# Side-chain substitutions in a nanobody against a Planctomycetota TRASH domain protein

The target is a Planctomycetota protein annotated as containing a TRASH transcription regulator C-terminal archaeal domain, and the sequence may cover just one domain. The binding site combines an exposed loop with neighbouring helices.

Target sequence: MPPQAVAQQQTMTHQPAVASSGGVINHKLCPVMGEPLGSMGDPVPVTVGGETLFVCCRGCVKKVKADPAKYFAIARNE

Starting nanobody, 119 residues: QVQLQESGGGLVQAGGSLRLSCAASGITLSTNNMAWYRQTPGKQRERIAIILTSGRTYYVDSVKGRFTISRDDAKNTMYLQMNSLIPEDTAVYYCNLKMKGYDDVDDFWGRGTQVTVSS

A model of the two together, with the target as the first chain:
């Protein structure tokens, strides 16, 4: 039996999930419309769960927030 | 009213080719951005190719050089030419049209067509 340390499992670094130290995803196309960012005005940032992507217009913000997993995946796999 | 109907899917051997078609009715495709997506069970639907109203095209790396998106405005039809197919291309392929409204974006989807690439 592994003798698990009594109380002093102070492994503060024991984290099952990669800490979400969110960042700005580097991408050039709107993940919703496919338009080059900047072609329809200033890109609009959308932050979900500590990560940020950009969309080409405000109408795309709702789409990202309704299905973040889909659009963040599209932005990463551009 | 708006309908998208895919065709051209099926079974093909690795190295082979298929051409998918997406016929649109109730809307003009050349004035809207359109895309092909694909999905395997348990994964998010992946946008693999897009054609903008300008005619510019973009592809994800996994299909670049092998797949070509195009459209025929006279037939109101979009195509995906798929060459050098590999088993990893096996998926349901969906046609998508993105209509920009005043303050939103509407997606229209076809039913999907199965592509199966056997080794």
């Amino acid at each position: 039996m592994p003798p698990q340390a009594v109380a002093q499992q102070q492994t503060m670094t024991h984290q099952p999930a990669v800490a979400s130290s969110g960042g700005v995803i580097n991408h050039k196309l709107c993940p919703v419309m496919g338009e080059p960012l900047g072609s329809m005005g200033d890109p609009v940032p959308v932050t979900v769960g500590g990560e940020t992507l950009f969309v080409c217009c405000r109408g795309c913000v709702k789409k990202v927030k309704a299905d973040p997993a889909k659009y963040f995946a599209i932005a990463r796999n551009e | 009213q708006v309908q998208l109907q895919e065709s051209g899917g099926g079974l093909v051997q690795a190295g082979g080719s298929l051409r998918l078609s997406c016929a649109a009715s109730g809307i003009t495709l050349s004035t809207n951005n359109m895309a092909w997506y694909r999905q395997t069970p348990g994964k998010q639907r992946e946008r693999i190719a897009i054609i903008l109203t300008s005619g510019r095209t973009y592809y994800v790396d996994s299909v670049k050089g092998r797949f070509t998106i195009s459209r025929d405005d006279a037939k109101n039809t979009m195509y995906l030419q798929m060459n050098s197919l590999i088993p990893e291309d096996t998926a349901v392929y969906y046609c998508n049209l993105k209509m920009k409204g005043y303050d939103d974006v509407d997606d229209f989807w076809g039913r999907g067509t199965q592509v199966t690439v056997s080794s």

Numbering is sequential along each chain, rather than following an antibody scheme. The target's loop runs from Leu29 to Pro36, with Met40 and Cys57 nearby, while its helices supply Lys63, Lys70, Tyr71, Ile74 and Asn77. All structures and binding effects here are model predictions, so experiments could give different answers.

Each design is built on and compared with the reference, meaning the best design so far, initially the starting nanobody.

## Design 1: L52V

L52V, in CDR2, is predicted to impair binding severely. The binder's Leu52 rests against target Gly34 and Glu35, whereas the valine variant has no reliable placement. Glycine leaves the loop backbone exposed, and valine may be too short to cover it.

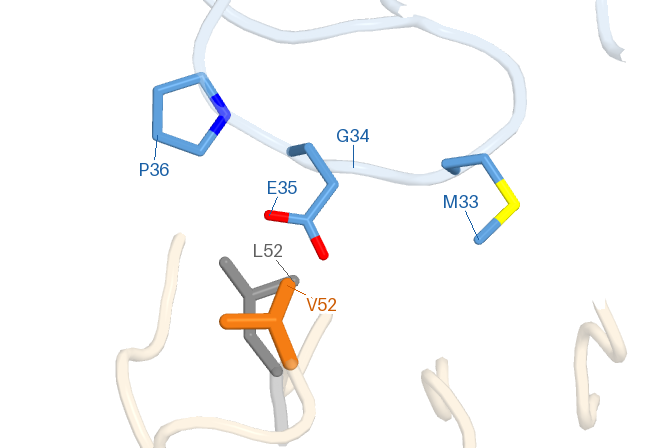
L52V beside target Met33 to Pro36, with the old side chain gray, the new one orange and target residues blue, as in all close-ups. The close-ups each come from a single predicted structure, whose polar contacts are dashed; some don't hold up in repeat predictions, and the text doesn't count them.

## Design 2: L52I

With L52I, predicted binding is reduced, and again the complex cannot be modelled with confidence. Isoleucine matches leucine in size but, like valine, branches next to the backbone. Packing on target Gly34 and Glu35 therefore seems to depend on shape as well as hydrophobicity.

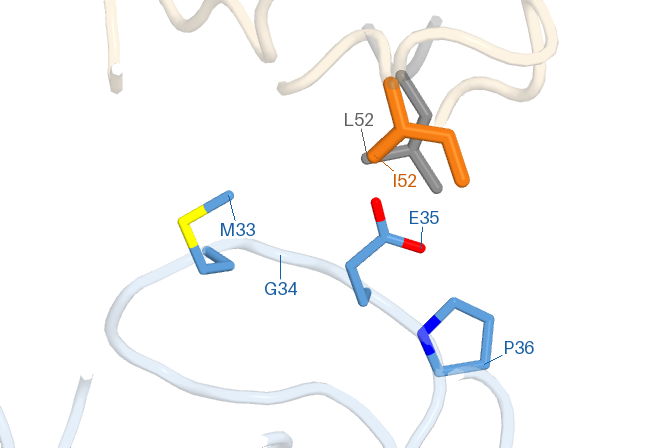
L52I with target Met33, Gly34, Glu35 and Pro36.

## Design 3: D107E

D107E, in CDR3, is predicted to stabilize the complex. The binder's Asp107 forms a salt bridge with target Lys63. Glutamate keeps that bridge, packs against the same lysine and adds a hydrogen bond to target Tyr71, probably because its extra methylene gives it reach. Binder Val60 also meets target Glu78. This design becomes the reference.

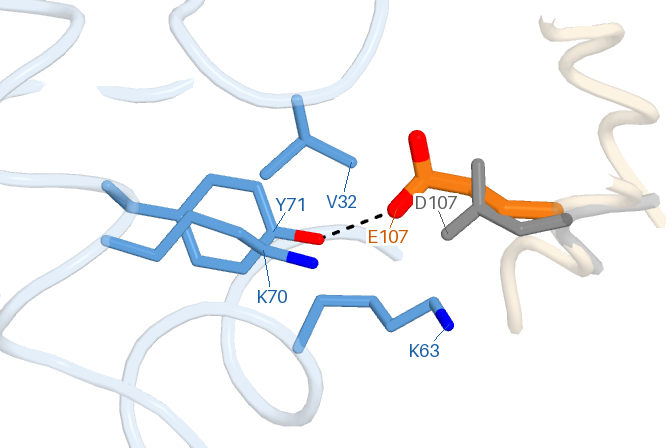
D107E with target Val32, Lys63, Lys70 and Tyr71.

## Design 4: K98V

K98V leaves predicted binding essentially unchanged. In CDR3, Lys98 packs on target Val32 and Met33 and hydrogen-bonds to the Val32 backbone, while valine retains only the Met33 contact. New packing of binder Tyr37 on target Ile74, and binder Val105 on target Gly59, may compensate. The reference keeps lysine.

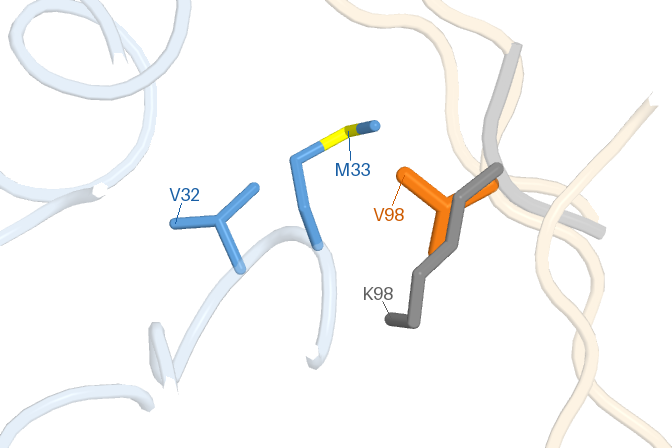
K98V with target Val32 and Met33.

## Design 5: L52H and E107L

Together, L52H and E107L are strongly disfavored by the calculation, which finds no dependable binding mode. Histidine puts a polar ring where leucine packs on target Glu35. Leucine at binder position 107 can neither pair with target Lys63 nor hydrogen-bond to Tyr71. Either change could be responsible.

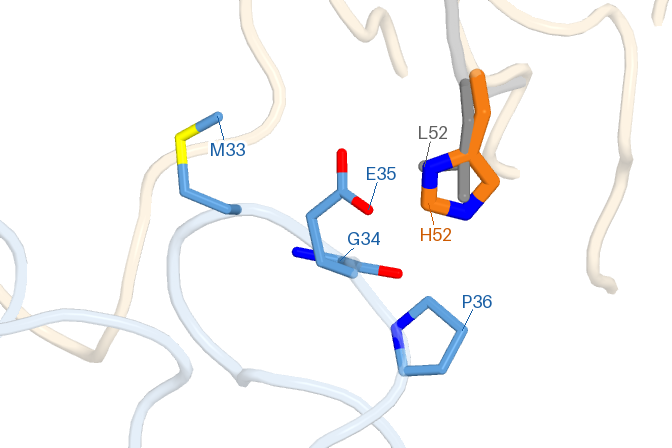
L52H laid onto the reference pose, with target Met33 to Pro36.

## Design 6: Y59P

The modelled interaction gets weaker with Y59P. This CDR2 position only grazes target Glu78 with either residue, so the contacts do not explain the loss. Proline removes a backbone NH and may distort the binder's strand.

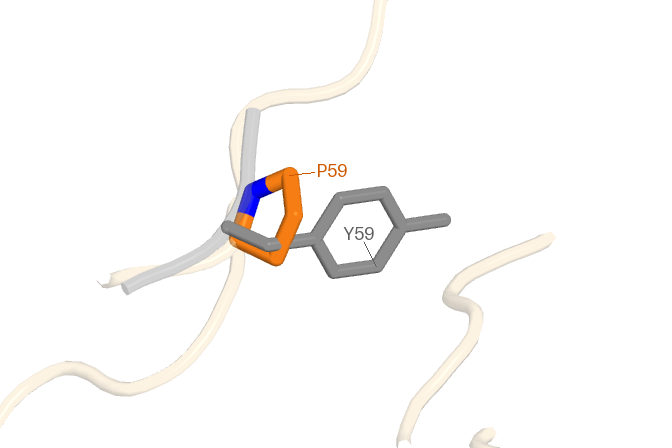
Y59P, with no target residue close enough to draw.

## Design 7: Y59F and E107D

Y59F with E107D is predicted to impair binding. Phenylalanine, like tyrosine, hardly reaches target Glu78. Aspartate keeps the bridge to target Lys63 but gives up the packing there and the bond to Tyr71. Elsewhere, binder Asp103 gains a salt bridge with target Lys62, and binder Val105 leaves target Cys60. Undoing D107E plausibly accounts for the decline, though Phe59 may contribute.

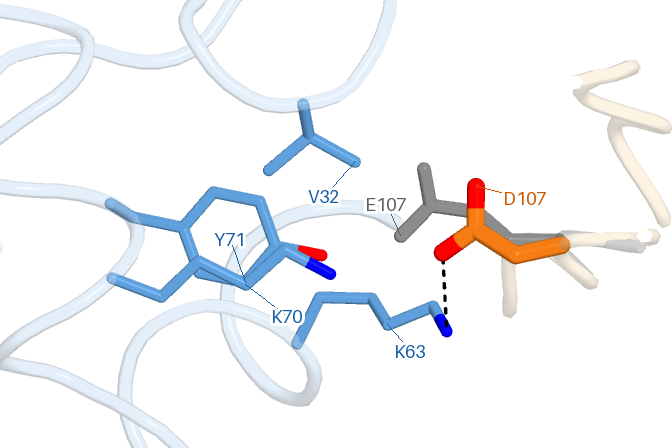
E107D with target Val32, Lys63, Lys70 and Tyr71.

## Design 8: N33E and E107D

Predicted binding drops sharply with N33E and E107D, and the nanobody's placement becomes uncertain. In CDR1, Asn33 hydrogen-bonds to target Glu35 and the backbone of target Met33. Glutamate cannot donate such bonds and brings a negative charge toward Glu35. Since the starting nanobody docks with Asp107, N33E is the likely cause of the lost pose.

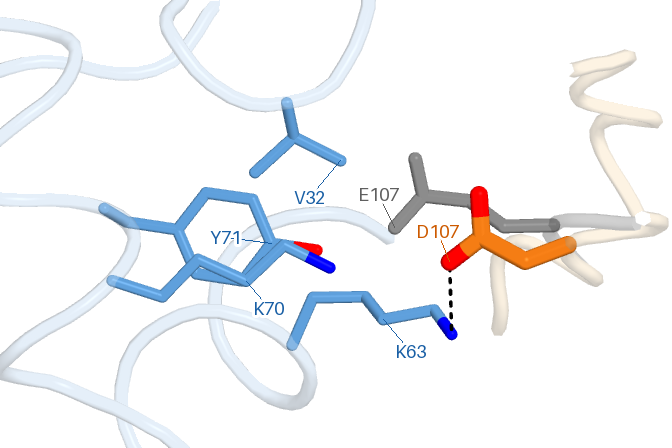
E107D beside target Val32, Lys63, Lys70 and Tyr71.

## Design 9: N33H and D104S

Combining N33H and D104S is predicted to destabilize the complex greatly, leaving no trustworthy pose. Histidine can form hydrogen bonds, but its ring may not reproduce asparagine's geometry at target Met33 and Glu35. The binder's Asp104 only brushes target Gly59, which makes position 33 the stronger suspect, although the two effects cannot be separated.

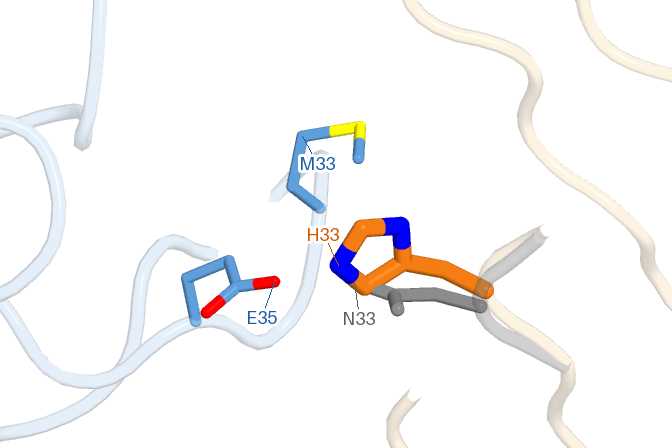
N33H laid onto the reference pose, with target Met33 and Glu35.

## Design 10: Y58W

Y58W, in CDR2, makes the modelled interaction much weaker. Tryptophan packs on target Leu29 and Pro36 just as tyrosine does, but contacts disappear elsewhere. Binder Gln44 leaves target Ala69, binder Arg47 loses its hydrogen bond to the target's Pro31 backbone, and binder Glu107 loses its bridge to target Lys63. The larger ring may shift the whole nanobody.

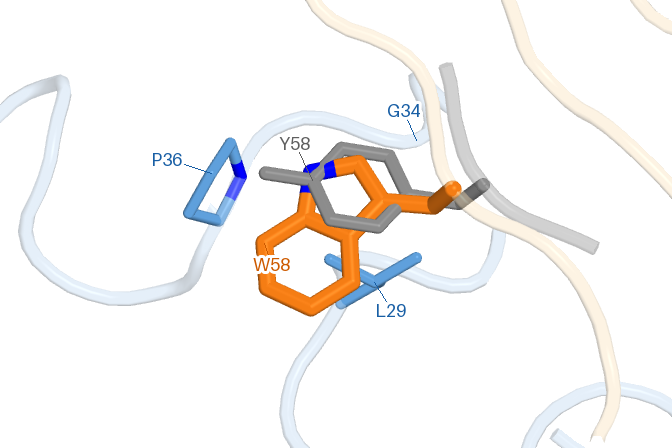
Y58W with target Leu29, Gly34 and Pro36.

## Design 11: I50H and V105D

The calculation heavily disfavors I50H with V105D and yields no convincing complex. Ile50 in CDR2 lies against target Gly34, and Val105 in CDR3 sits on target Val32, Met33 and Cys60. Both nonpolar contacts receive polar replacements. Burying aspartate should be costly, but the pair does not show how the loss divides.

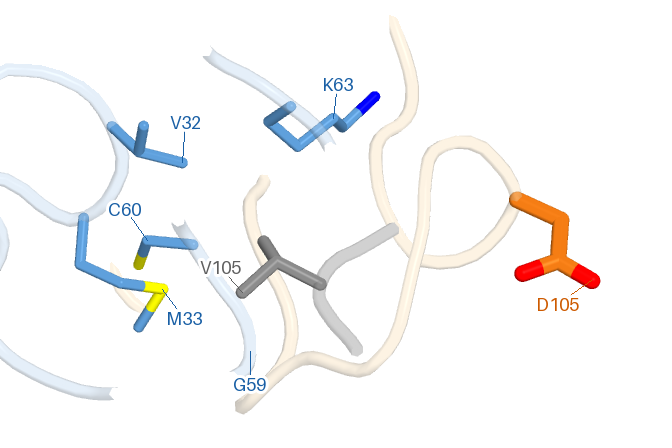
V105D laid onto the reference pose, with target Val32, Met33, Gly59, Cys60 and Lys63.

## Design 12: V105L

V105L alone greatly reduces predicted binding, and no pose is well supported. Leucine is as suited chemically as valine to target Val32, Met33 and Cys60, but is longer and branches differently. The space appears to need something both compact and nonpolar.

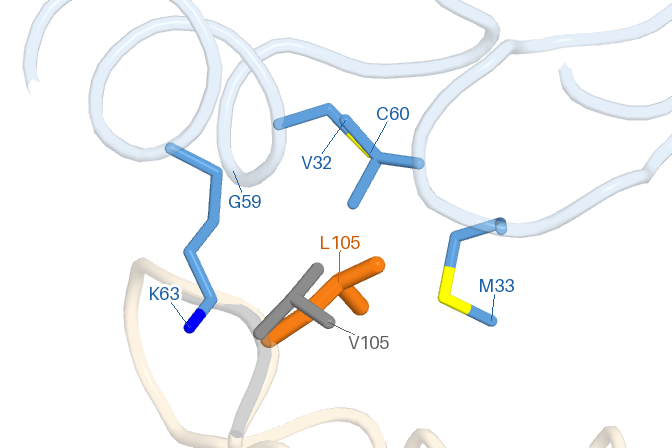
V105L laid onto the reference pose, with target Val32, Met33, Gly59, Cys60 and Lys63.

## Design 13: K98I

K98I is predicted to improve binding. Like valine, isoleucine gives up lysine's contacts with target Val32 and keeps Met33. Its additional carbon may cover the methionine better, though the surroundings also adjust.

Binder Tyr37 gains packing on target Lys70, and binder Gln44 exchanges packing on target Ala69 for a hydrogen bond to its backbone. Binder Leu52 replaces Ile50 against target Gly34, while binder Arg47 loses a bond to the target's Cys30 backbone. The reference now carries D107E and K98I.

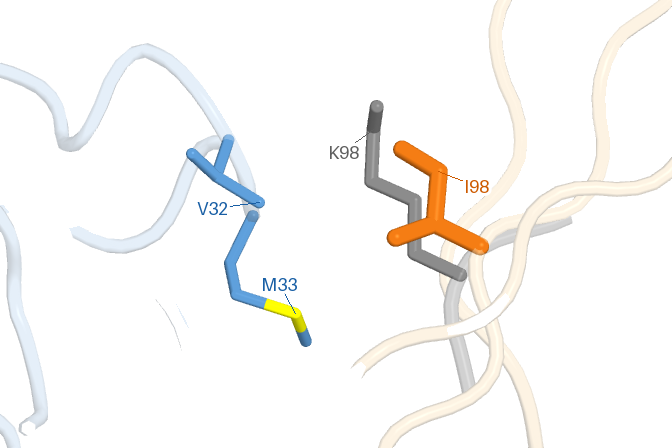
K98I with target Val32 and Met33.

## Design 14: T57A and M99R

The modelled interaction gets stronger with T57A in CDR2 and M99R in CDR3. Neither position touches the target consistently, before or after, so contacts offer no explanation and neither substitution can be credited alone. Both join the reference.

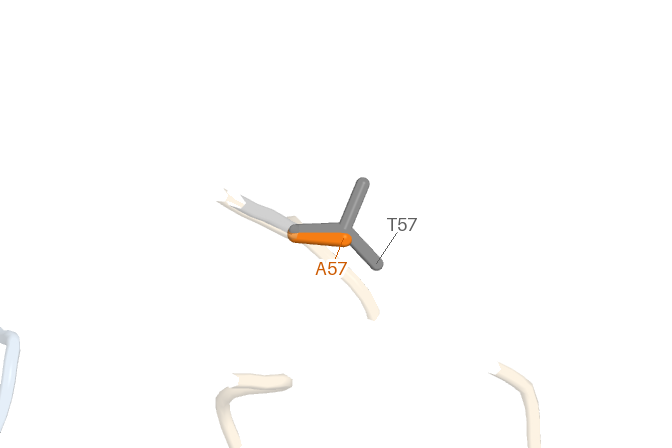
T57A, with no target residue close enough to draw.

## Design 15: I50A and L52H

I50A plus L52H is predicted to impair binding drastically, with no reliable docking. The binder's Ile50 now only skims target Met33 and Gly34, while its Leu52 packs on Gly34 and Glu35. Losing leucine fits the earlier results at position 52, but histidine is never tested alone, and alanine could leave a gap.

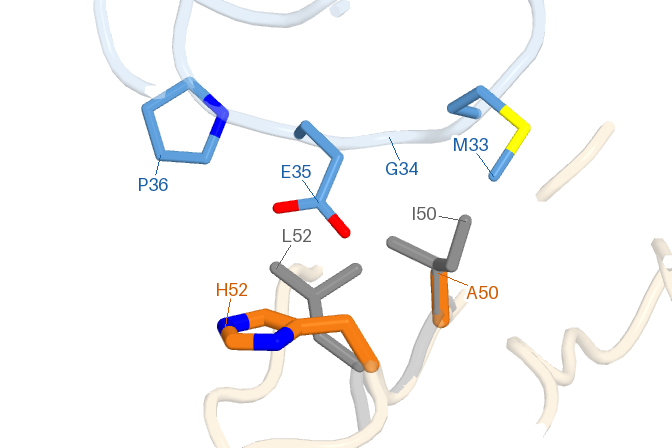
L52H and I50A laid onto the reference pose, with target Met33 to Pro36.

## Design 16: K100T

Predicted binding is much reduced by K100T. Lys100 in CDR3 stretches across target Met33, Met40 and Cys57, whereas threonine reaches only Met33. Lysine's long hydrocarbon stem seems to act as a packing surface that a short side chain cannot replace.

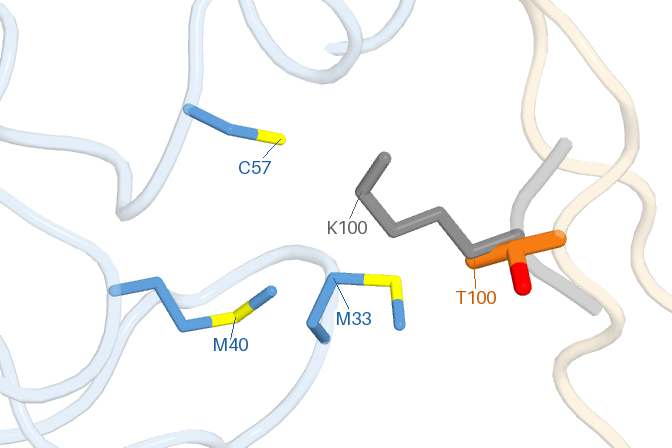
K100T with target Met33, Met40 and Cys57.

## Design 17: L29I

L29I, in the binder's CDR1, has no clear effect on predicted binding. Neither side chain makes lasting contact with the target, which may be why this swap is tolerated here but not at position 52. It is not carried forward.

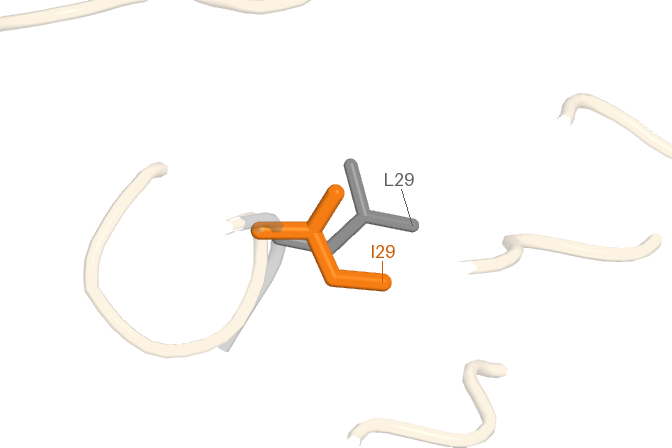
L29I, with no target residue close enough to draw.

## Design 18: T31I

With T31I, also in CDR1, the modelled interaction stays about the same. Neither threonine nor isoleucine engages the target steadily, so the added hydrophobic surface apparently finds no partner. The reference keeps threonine.

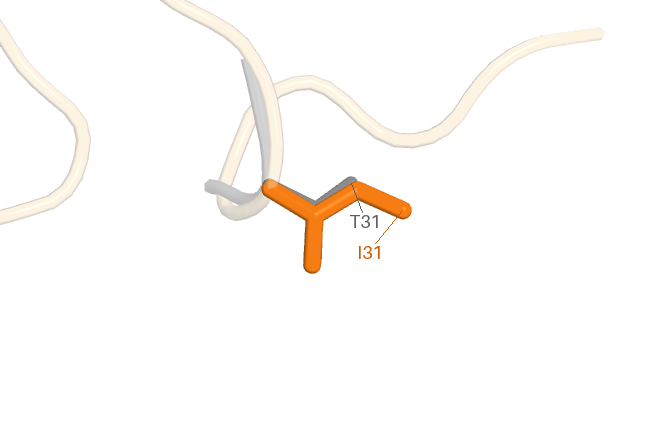
T31I, with no target residue close enough to draw.

## Design 19: Y58F

The calculation is indifferent to Y58F. Both rings pack on target Leu29, suggesting that the hydroxyl matters little and that tryptophan's problem is bulk. Tyrosine stays in the reference.

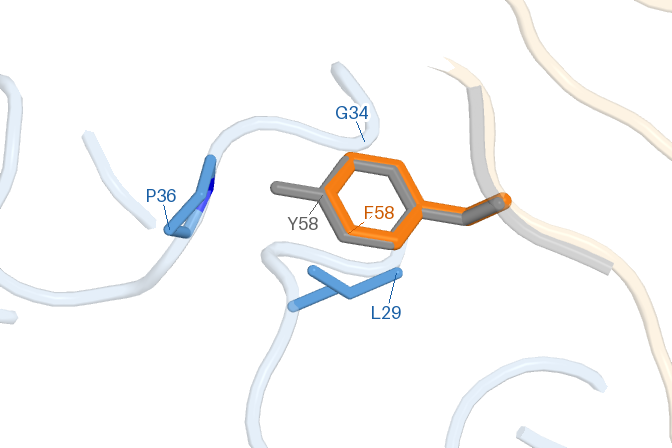
Y58F with target Leu29, Gly34 and Pro36.

## The final design

The best overall is design 14, carrying T57A, K98I, M99R and D107E. Its predicted binding is much improved over the start, and its interface is modelled with confidence.

Final sequence: QVQLQESGGGLVQAGGSLRLSCAASGITLSTNNMAWYRQTPGKQRERIAIILTSGRAYYVDSVKGRFTISRDDAKNTMYLQMNSLIPEDTAVYYCNLIRKGYDDVDEFWGRGTQVTVSS

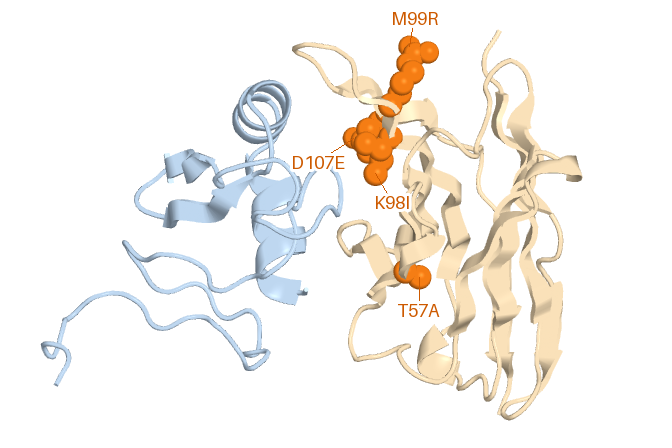
The final complex, with the target pale blue, the binder pale orange and side chains that differ from the start as orange spheres.

## What this target wants from a binder

Along the target's loop, the predictions favor closely fitted side chains. Binder Asn33 hydrogen-bonds to target Met33 and Glu35, Leu52 covers target Gly34 and Glu35, and tyrosine or phenylalanine at 58 rests on target Leu29. Around target Met33, they favor isoleucine at binder position 98, a long side chain such as lysine at 100 and a compact valine at 105.

On the helices, they favor glutamate at binder position 107, which in the final model reaches target Lys63, Lys70 and Tyr71. Framework residues complete the interface: binder Tyr37 packs on target Lys70 and Ile74, while Gln44, Glu46 and Arg47 hydrogen-bond to target Ala69, Asn77 and Pro31, respectively.

The predictions disfavor branching next to the backbone at binder position 52, extra bulk at 58 or 105, proline at 59, shortening at 100 or 107, and probably a negative charge at 33. Preserving hydrophobicity alone is not enough in these models, because length and shape also matter.